The target is cell division protein ZapA from Bacillus thuringiensis.

Target sequence: MSQQKGKKSRINVEIYGQQYSVVGDESTSHIRMVAAIVDDKMRELNAKNPSLDTSRLAVLTAVNVIHDYIKLKEEHEKLKESMTKKGME

Starting minibinder sequence: NREGLSIPEQIKAITLPFLVFSRILAEIMILLLERMYNDLIKRGTLKGDIEFLKAVLDITKQELKEVIEIMEKVLS

Backbone model:
Amino acid sequence: MSQQKGKKSRINVEIYGQQYSVVGDESTSHIRMVAAIVDDKMRELNAKNPSLDTSRLAVLTAVNVIHDYIKLKEEHEKLKESMTKKGME
Amino acid sequence: NREGLSIPEQIKAITLPFLVFSRILAEIMILLLERMYNDLIKRGTLKGDIEFLKAVLDITKQELKEVIEIMEKVLS
Repeated sequence: MSQQKGKKSRINVEIYGQQYSVVGDESTSHIRMVAAIVDDKMRELNAKNPSLDTSRLAVLTAVNVIHDYIKLKEEHEKLKESMTKKGME
Repeated sequence: NREGLSIPEQIKAITLPFLVFSRILAEIMILLLERMYNDLIKRGTLKGDIEFLKAVLDITKQELKEVIEIMEKVLS
């Protein structure tokens, strides 16, 4: 039974073979999508670095996710600036 | 009669989904890194690996705090 939107819920996701409980008021589909993005990145990095143990792989994944996030954040700021310029004329 | 959203409202409409994504991402990364941190502590792994993981975890937690603060401002 799905939880009401706007109430905190507990959603289980799987990342690299491990289960995590994510608590939040976001939709199940958004939480699962983000978890899948992290899982995909972790598996990609494992393929490129097959001898890394899981803890080092998780740290490498975090560093790569932070890097990609910073680029996305910069793109978001550029979009906001573009919208402000359109409002000026 | 006005039509559509003002520029501030349009900016809010793209910012909220980005902040929701950012919040979820940070929360998931914190869960992953905290599990690994606890595992490293239990195993007695090299001190340098533990310190680096803790630094990355702290950076991620700081970002979550900033995202939540920004979300509060946007929603107020």

All structures and binding outcomes here are computed predictions, not measurements.

## Design 1

Problem: The starting binder is the first baseline. How does its affinity change if Ile11 is mutated to Asp?

Solution: Predicted affinity falls. Ile11, in the binder's first helix, rests against target Lys80 and Met83, whereas Asp only grazes that lysine. A short, charged side chain probably suits this greasy contact poorly.

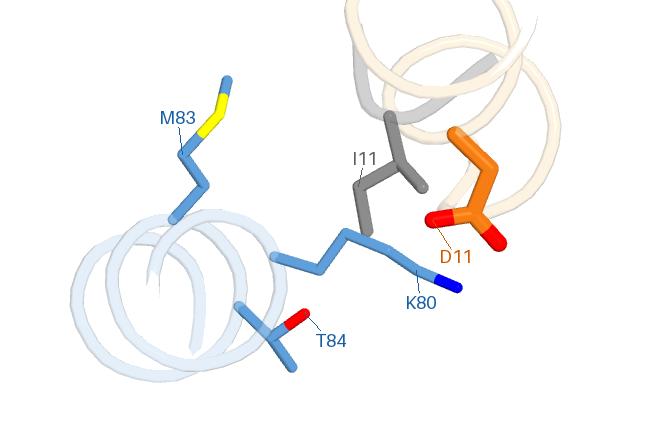
Ile11 to Asp (old side chain gray, new orange) beside target Lys80, Met83 and Thr84 (blue). Each close-up shows one of several predicted models, with close polar atoms joined by dashes; the discussion ignores those that don't recur across predictions.

## Design 2

Problem: Should mutating Leu32 to Ile weaken binding?

Solution: No, predicted binding is about the same. This first-helix position keeps target Tyr20 and trades target Ala58 for Ile15, apparently an even hydrophobic exchange. Leu32 stays.

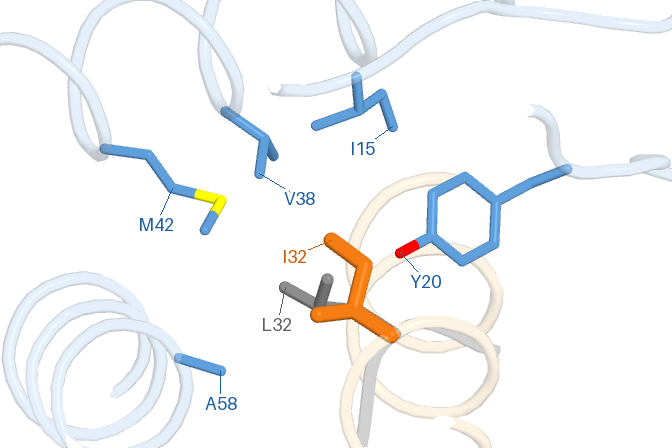
Leu32 to Ile among target Ile15, Tyr20 and Ala58.

## Design 3

Problem: Does combining Phe18 to Gln with Leu32 to Trp favor binding?

Solution: It strongly disfavors predicted binding. In the baseline, Phe18 of the first helix nestles among target Tyr69, Leu72, Lys73 and His76. The variant cannot be placed reliably, so its contacts are unknown. Losing that ring or crowding position 32 could be responsible.

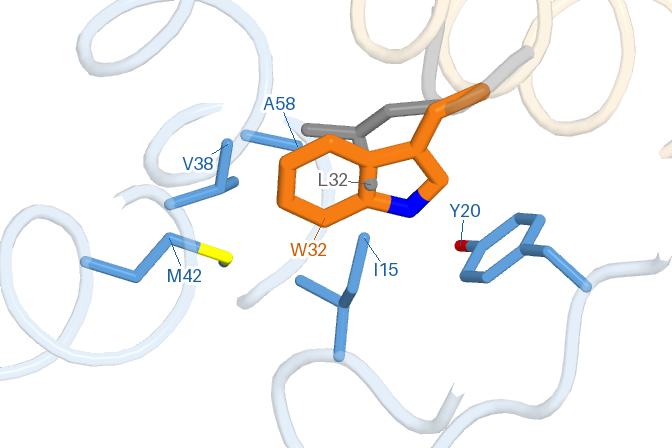
Leu32 to Trp with target Tyr20, Val38 and Met42.

## Design 4

Problem: Tighter or looser binding after Val20 to Asn and Leu32 to Met?

Solution: Neither, by prediction. Val20 only skims the target, while Asn hydrogen-bonds to target Glu26. Met32 keeps leucine's partners and adds target Val38. Binder Arg23 loses its salt bridge to target Glu26, perhaps offsetting these gains.

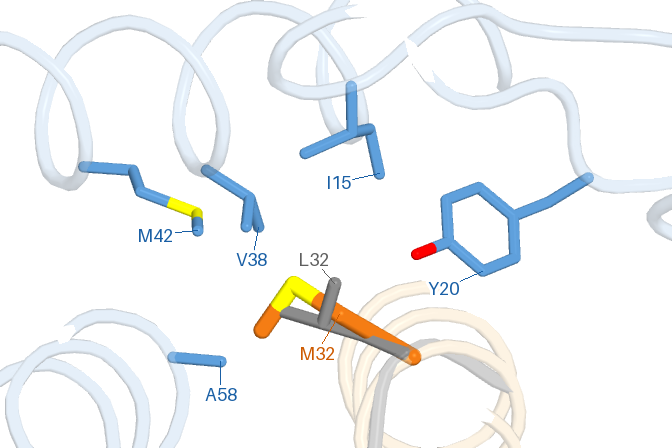
Leu32 to Met near target Tyr20, Val38 and Ala58.

## Design 5

Problem: Imagine the baseline with Phe21 to Met and Glu63 to Ser. How does affinity compare?

Solution: It is computed to be lower. Position 21 keeps target Val34 but swaps target Leu72 for His30. On the second helix, Ser63 gives up glutamate's hydrogen bond to target Tyr69 and salt bridge to target Lys73. Neither mutation can be blamed separately.

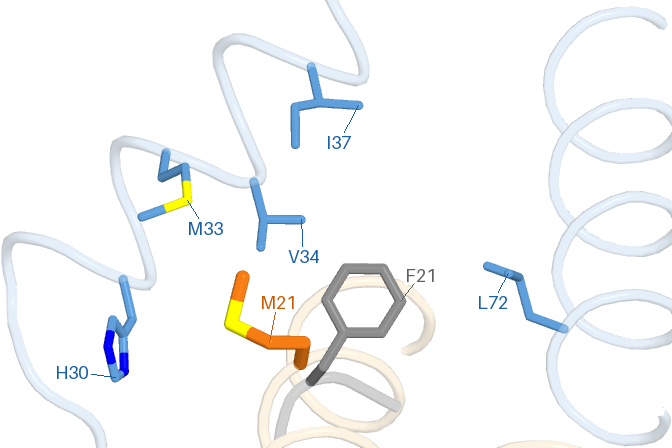
Phe21 to Met beside target His30, Val34 and Leu72.

## Design 6

Problem: Should a variant with Leu25 to Ala and Leu31 to Phe bind worse?

Solution: Yes, far worse in the prediction. Baseline Leu25 meets target Val34, Val65 and Tyr69, and Leu31 meets target Tyr20 and Val22. No trustworthy arrangement emerges for the variant; alanine may leave a cavity, or phenylalanine may not fit.

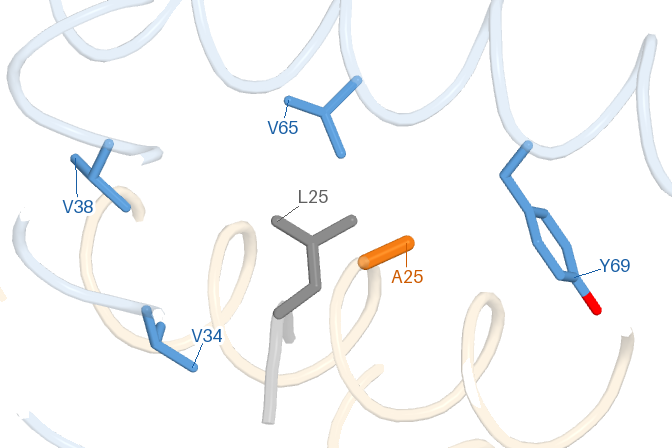
Leu25 to Ala with target Val34, Val65 and Tyr69.

## Design 7

Problem: Do Met29 to Leu and Met36 to Ala together favor or disfavor binding?

Solution: They favor predicted binding, and both enter the baseline. On the first helix, Leu29 retains target Val38, Ala62 and Val65 and adds target Ile66. Ala36 keeps target Ser55 but releases target Thr54 and Ala58. Leucine may fit its nonpolar patch better, though either mutation could drive the gain.

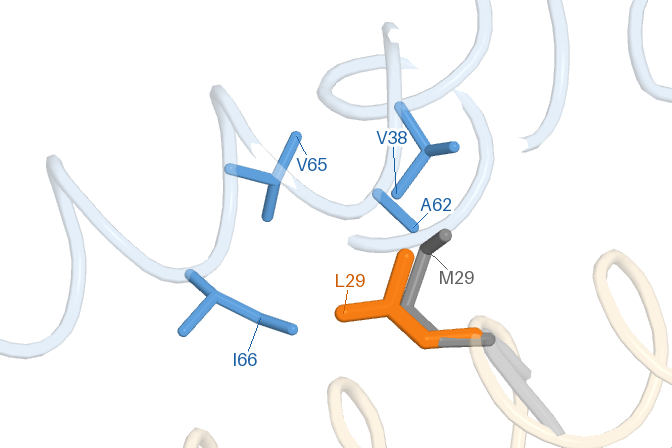
Met29 to Leu among target Val38, Ala62, Val65 and Ile66.

## Design 8

Problem: Is binding tighter or looser with Ile11 to Met, Leu25 to Tyr and Arg35 to Ser?

Solution: Looser, as modelled. Met11 keeps the same partners, Tyr25 trades target Tyr69 for Ile37, and Ser35 loses arginine's hydrogen bonds to target Gln18 and the backbone of target Gln19. The missing bonds and the extra bulk at position 25 are both plausible causes.

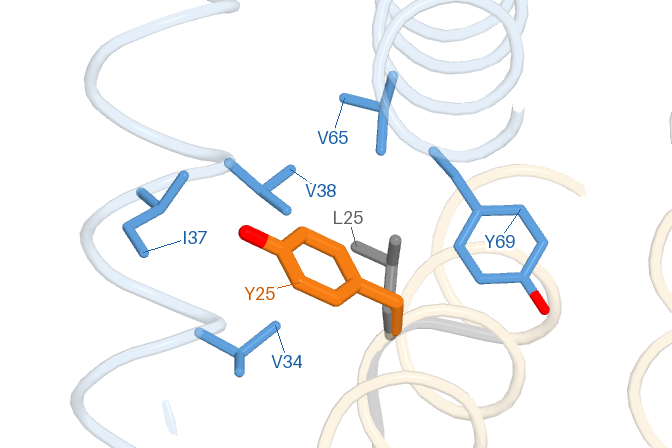
Leu25 to Tyr near target Val34, Ile37, Val65 and Tyr69.

## Design 9

Problem: Suppose the only mutation is Ile70 to Glu. What happens to affinity?

Solution: Predicted affinity rises, and Glu70 joins the baseline. Neither side chain at this second-helix position touches the target consistently, so contacts do not explain the gain.

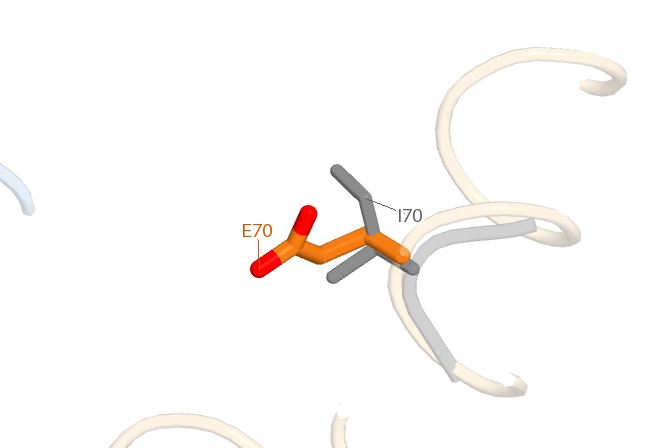
Ile70 to Glu, with no target residue close enough to draw.

## Design 10

Problem: Should Ile24 to Thr make binding worse?

Solution: No, it is expected to stay about level. This first-helix position keeps target His30, Ile31 and Val34 but lets go of target Glu26. Threonine's new hydrogen bond to the histidine may compensate for its smaller nonpolar surface. The baseline is unchanged.

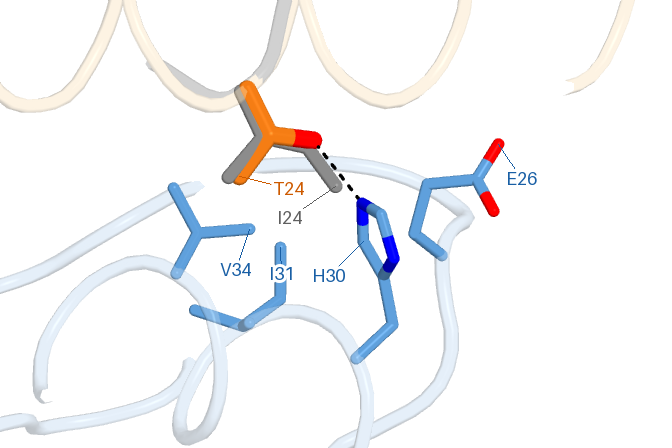
Ile24 to Thr beside target Glu26, His30, Ile31 and Val34.

## Design 11

Problem: Do Glu27 to Lys, Leu32 to Ile and Glu66 to Asp help or hinder binding?

Solution: Neither, in the prediction. Unlike glutamate, Lys27 forms a salt bridge with target Glu26 and a hydrogen bond to the backbone of target Val23. Ile32 adds target Ile15, and Asp66 drops a faint contact with target Lys73. Binder Leu29 loses target Val38 and Ile66, possibly cancelling the gains.

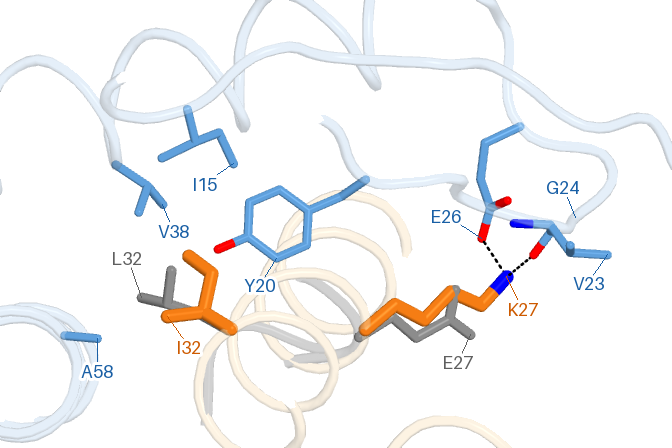
Leu32 to Ile and Glu27 to Lys with target Ile15, Tyr20, Val23 and Glu26.

## Design 12

Problem: Tighter or looser after Arg23 to Glu?

Solution: Predicted binding is far looser. Arg23, on the first helix, forms salt bridges with target Asp25 and Glu26. Glutamate loses both and puts negative charge near that aspartate, which probably repels it. Binder Ile7 and Ile11 also lose their packing.

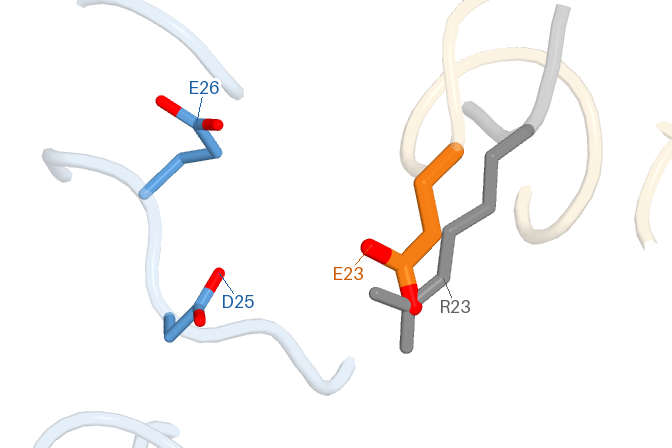
Arg23 to Glu beside target Asp25 and Glu26.

## Design 13

Problem: Picture the baseline with Ile24 to Thr, Leu46 to Pro and Leu53 to Thr. How does affinity compare?

Solution: It is predicted to be slightly higher, and all three are kept. Thr24 again hydrogen-bonds to target His30. In the loop, Pro46 brushes target Arg56 where leucine had no lasting contact, and Thr53 retains target Val59. Thr24 alone was neutral, suggesting a role for the other mutations or the combination.

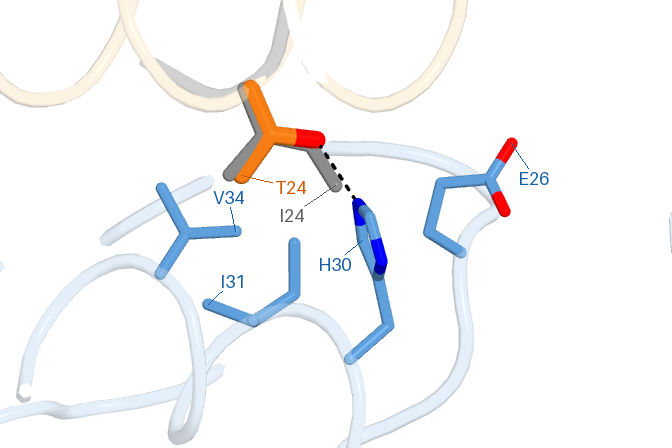
Ile24 to Thr near target His30, Ile31 and Val34.

## Design 14

Problem: Should Phe21 to Leu with Val56 to Tyr bind worse than the baseline?

Solution: No, computed binding is similar. Leu21 loosens phenylalanine's contacts with target Val34 and Leu72. On the second helix, Tyr56 keeps target Val63, reaches target Ile66 and hydrogen-bonds to target His67. Loss and gain may balance, and neither mutation is kept.

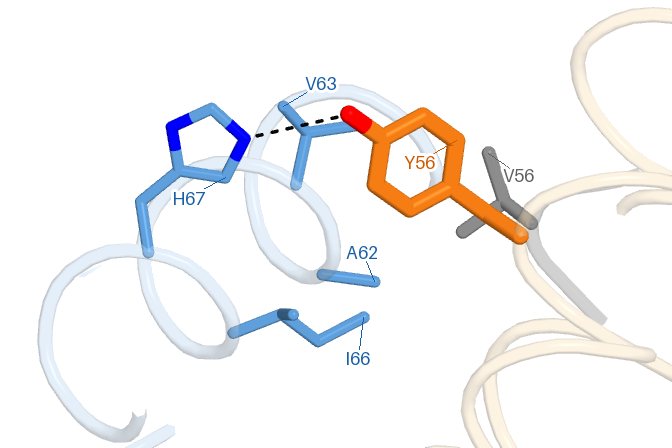
Val56 to Tyr with target Val63, Ile66 and His67.

## Design 15

Problem: Does Glu63 to Phe favor or disfavor binding?

Solution: It is predicted to do neither. The ring still lies against target Tyr69, but the hydrogen bond to it and the salt bridge to target Lys73 disappear. These polar links seem dispensable.

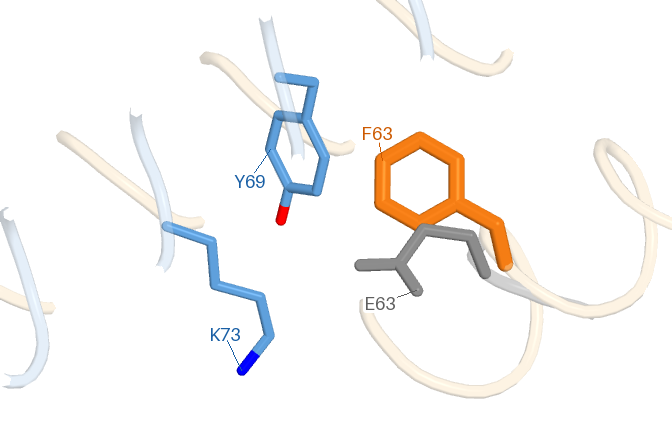
Glu63 to Phe beside target Tyr69 and Lys73.

## Design 16

Problem: Does binding tighten or loosen with Arg23 to Lys, Glu27 to Phe and Ala36 to Gln?

Solution: Neither, as modelled. Lys23 stays positive but loses arginine's salt bridges. Phe27 firms up a faint contact with target Val22, and Gln36 adds a hydrogen bond to target Ser55 and packing against target Ala58. These gains may compensate, or positive charge at position 23 may suffice.

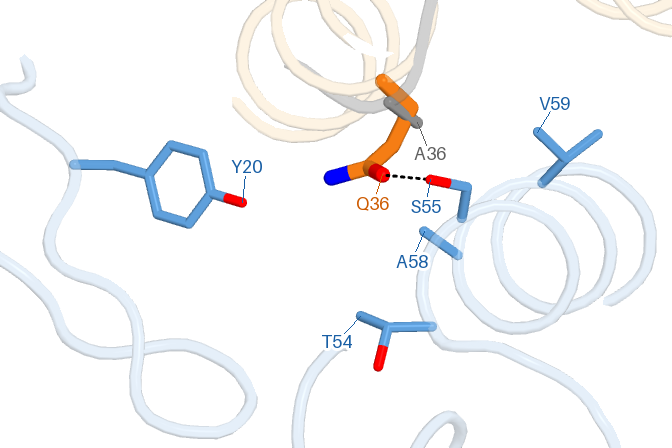
Ala36 to Gln near target Ser55 and Ala58.

## Design 17

Problem: Consider Val20 to Arg, Glu27 to Lys and Phe52 to Met. How does affinity compare?

Solution: Predicted affinity is roughly unchanged. Arg20 adds a salt bridge to target Glu26, and Lys27 hydrogen-bonds to the backbone of target Val23. Met52 loses most of phenylalanine's hold on target Val59 and Val63, so polar gains may offset lost packing.

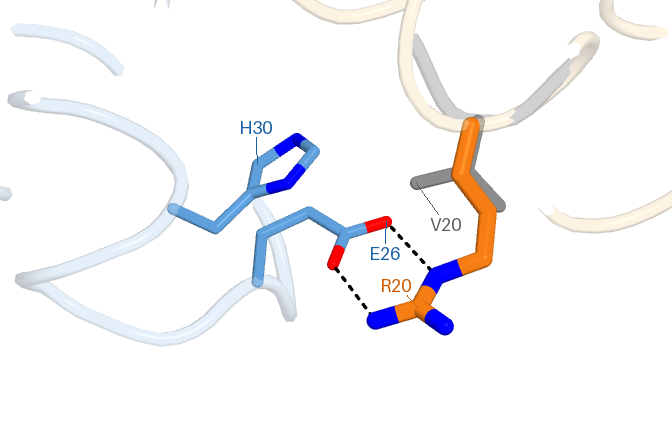
Val20 to Arg beside target Glu26 and His30.

## Design 18

Problem: Should Glu63 to Lys weaken binding?

Solution: No, it is expected to be about the same. Lys63 lets go of target Tyr69 and Lys73, but binder Glu70 now forms a salt bridge with that target lysine, perhaps standing in. Glu63 stays.

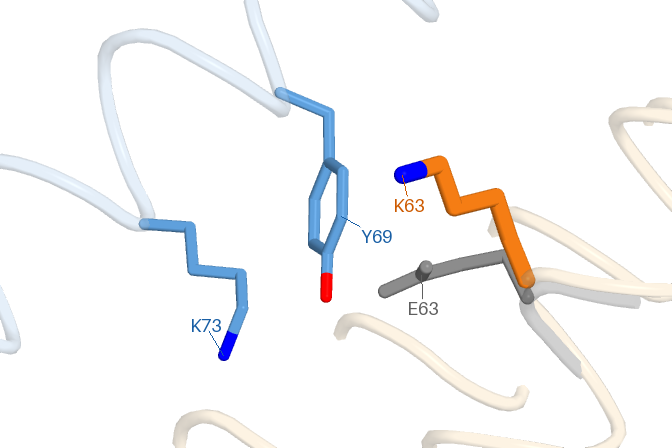
Glu63 to Lys with target Tyr69 and Lys73.

## Design 19

Problem: Does Val56 to Phe help or hinder binding?

Solution: Neither, by prediction. The ring keeps target Val63 and extends to target Ala62 and Ile66, yet the broader contact brings no evident benefit. Val56 stays.

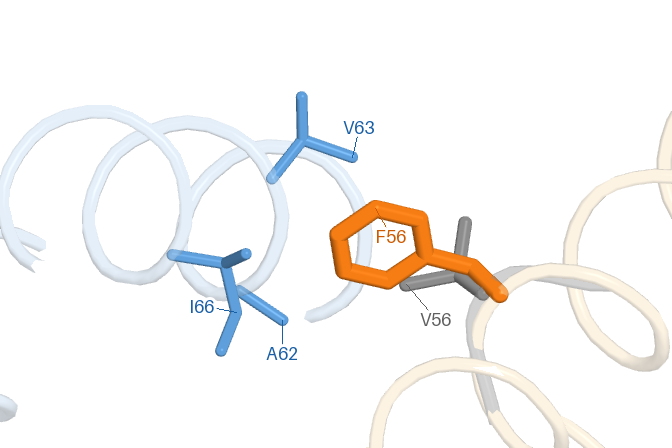
Val56 to Phe among target Ala62, Val63 and Ile66.

## What ZapA wants from a binder

The best overall is Design 13, predicted to bind far better than the start. It carries Ile24 to Thr, Met29 to Leu, Met36 to Ala, Leu46 to Pro, Leu53 to Thr and Ile70 to Glu.

Final sequence: NREGLSIPEQIKAITLPFLVFSRTLAEILILLLERAYNDLIKRGTPKGDIEFTKAVLDITKQELKEVIEEMEKVLS

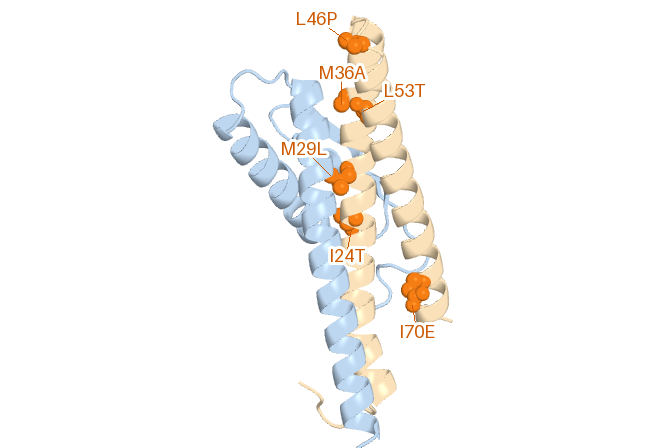
The final complex, with the target pale blue, the binder pale orange and side chains that differ from the start as orange spheres.

The predictions favor a long hydrophobic face on the binder's first helix: aliphatic Ile11, Ile14, Leu25, Ile28, Leu29 and Leu31 to Leu33, with aromatic Phe18 and Phe21. Position 32 also accepts Ile or Met, and position 24 takes Ile or Thr. Alongside this face, they favor positive charge at position 23, facing target Asp25 and Glu26, and the best design retains Arg35's hydrogen bonds. On the second helix, Phe52 and Val56 add nonpolar contact, positions 56 and 63 tolerate substitution, and Glu is preferred to Ile at 70.

The clearest things to avoid are acidic side chains at binder positions 11 and 23. Gln18, Trp32, Ala25, Tyr25, Phe31, Ser35, Met21 and Ser63 warrant caution too, though each appears only within a combination predicted to weaken binding.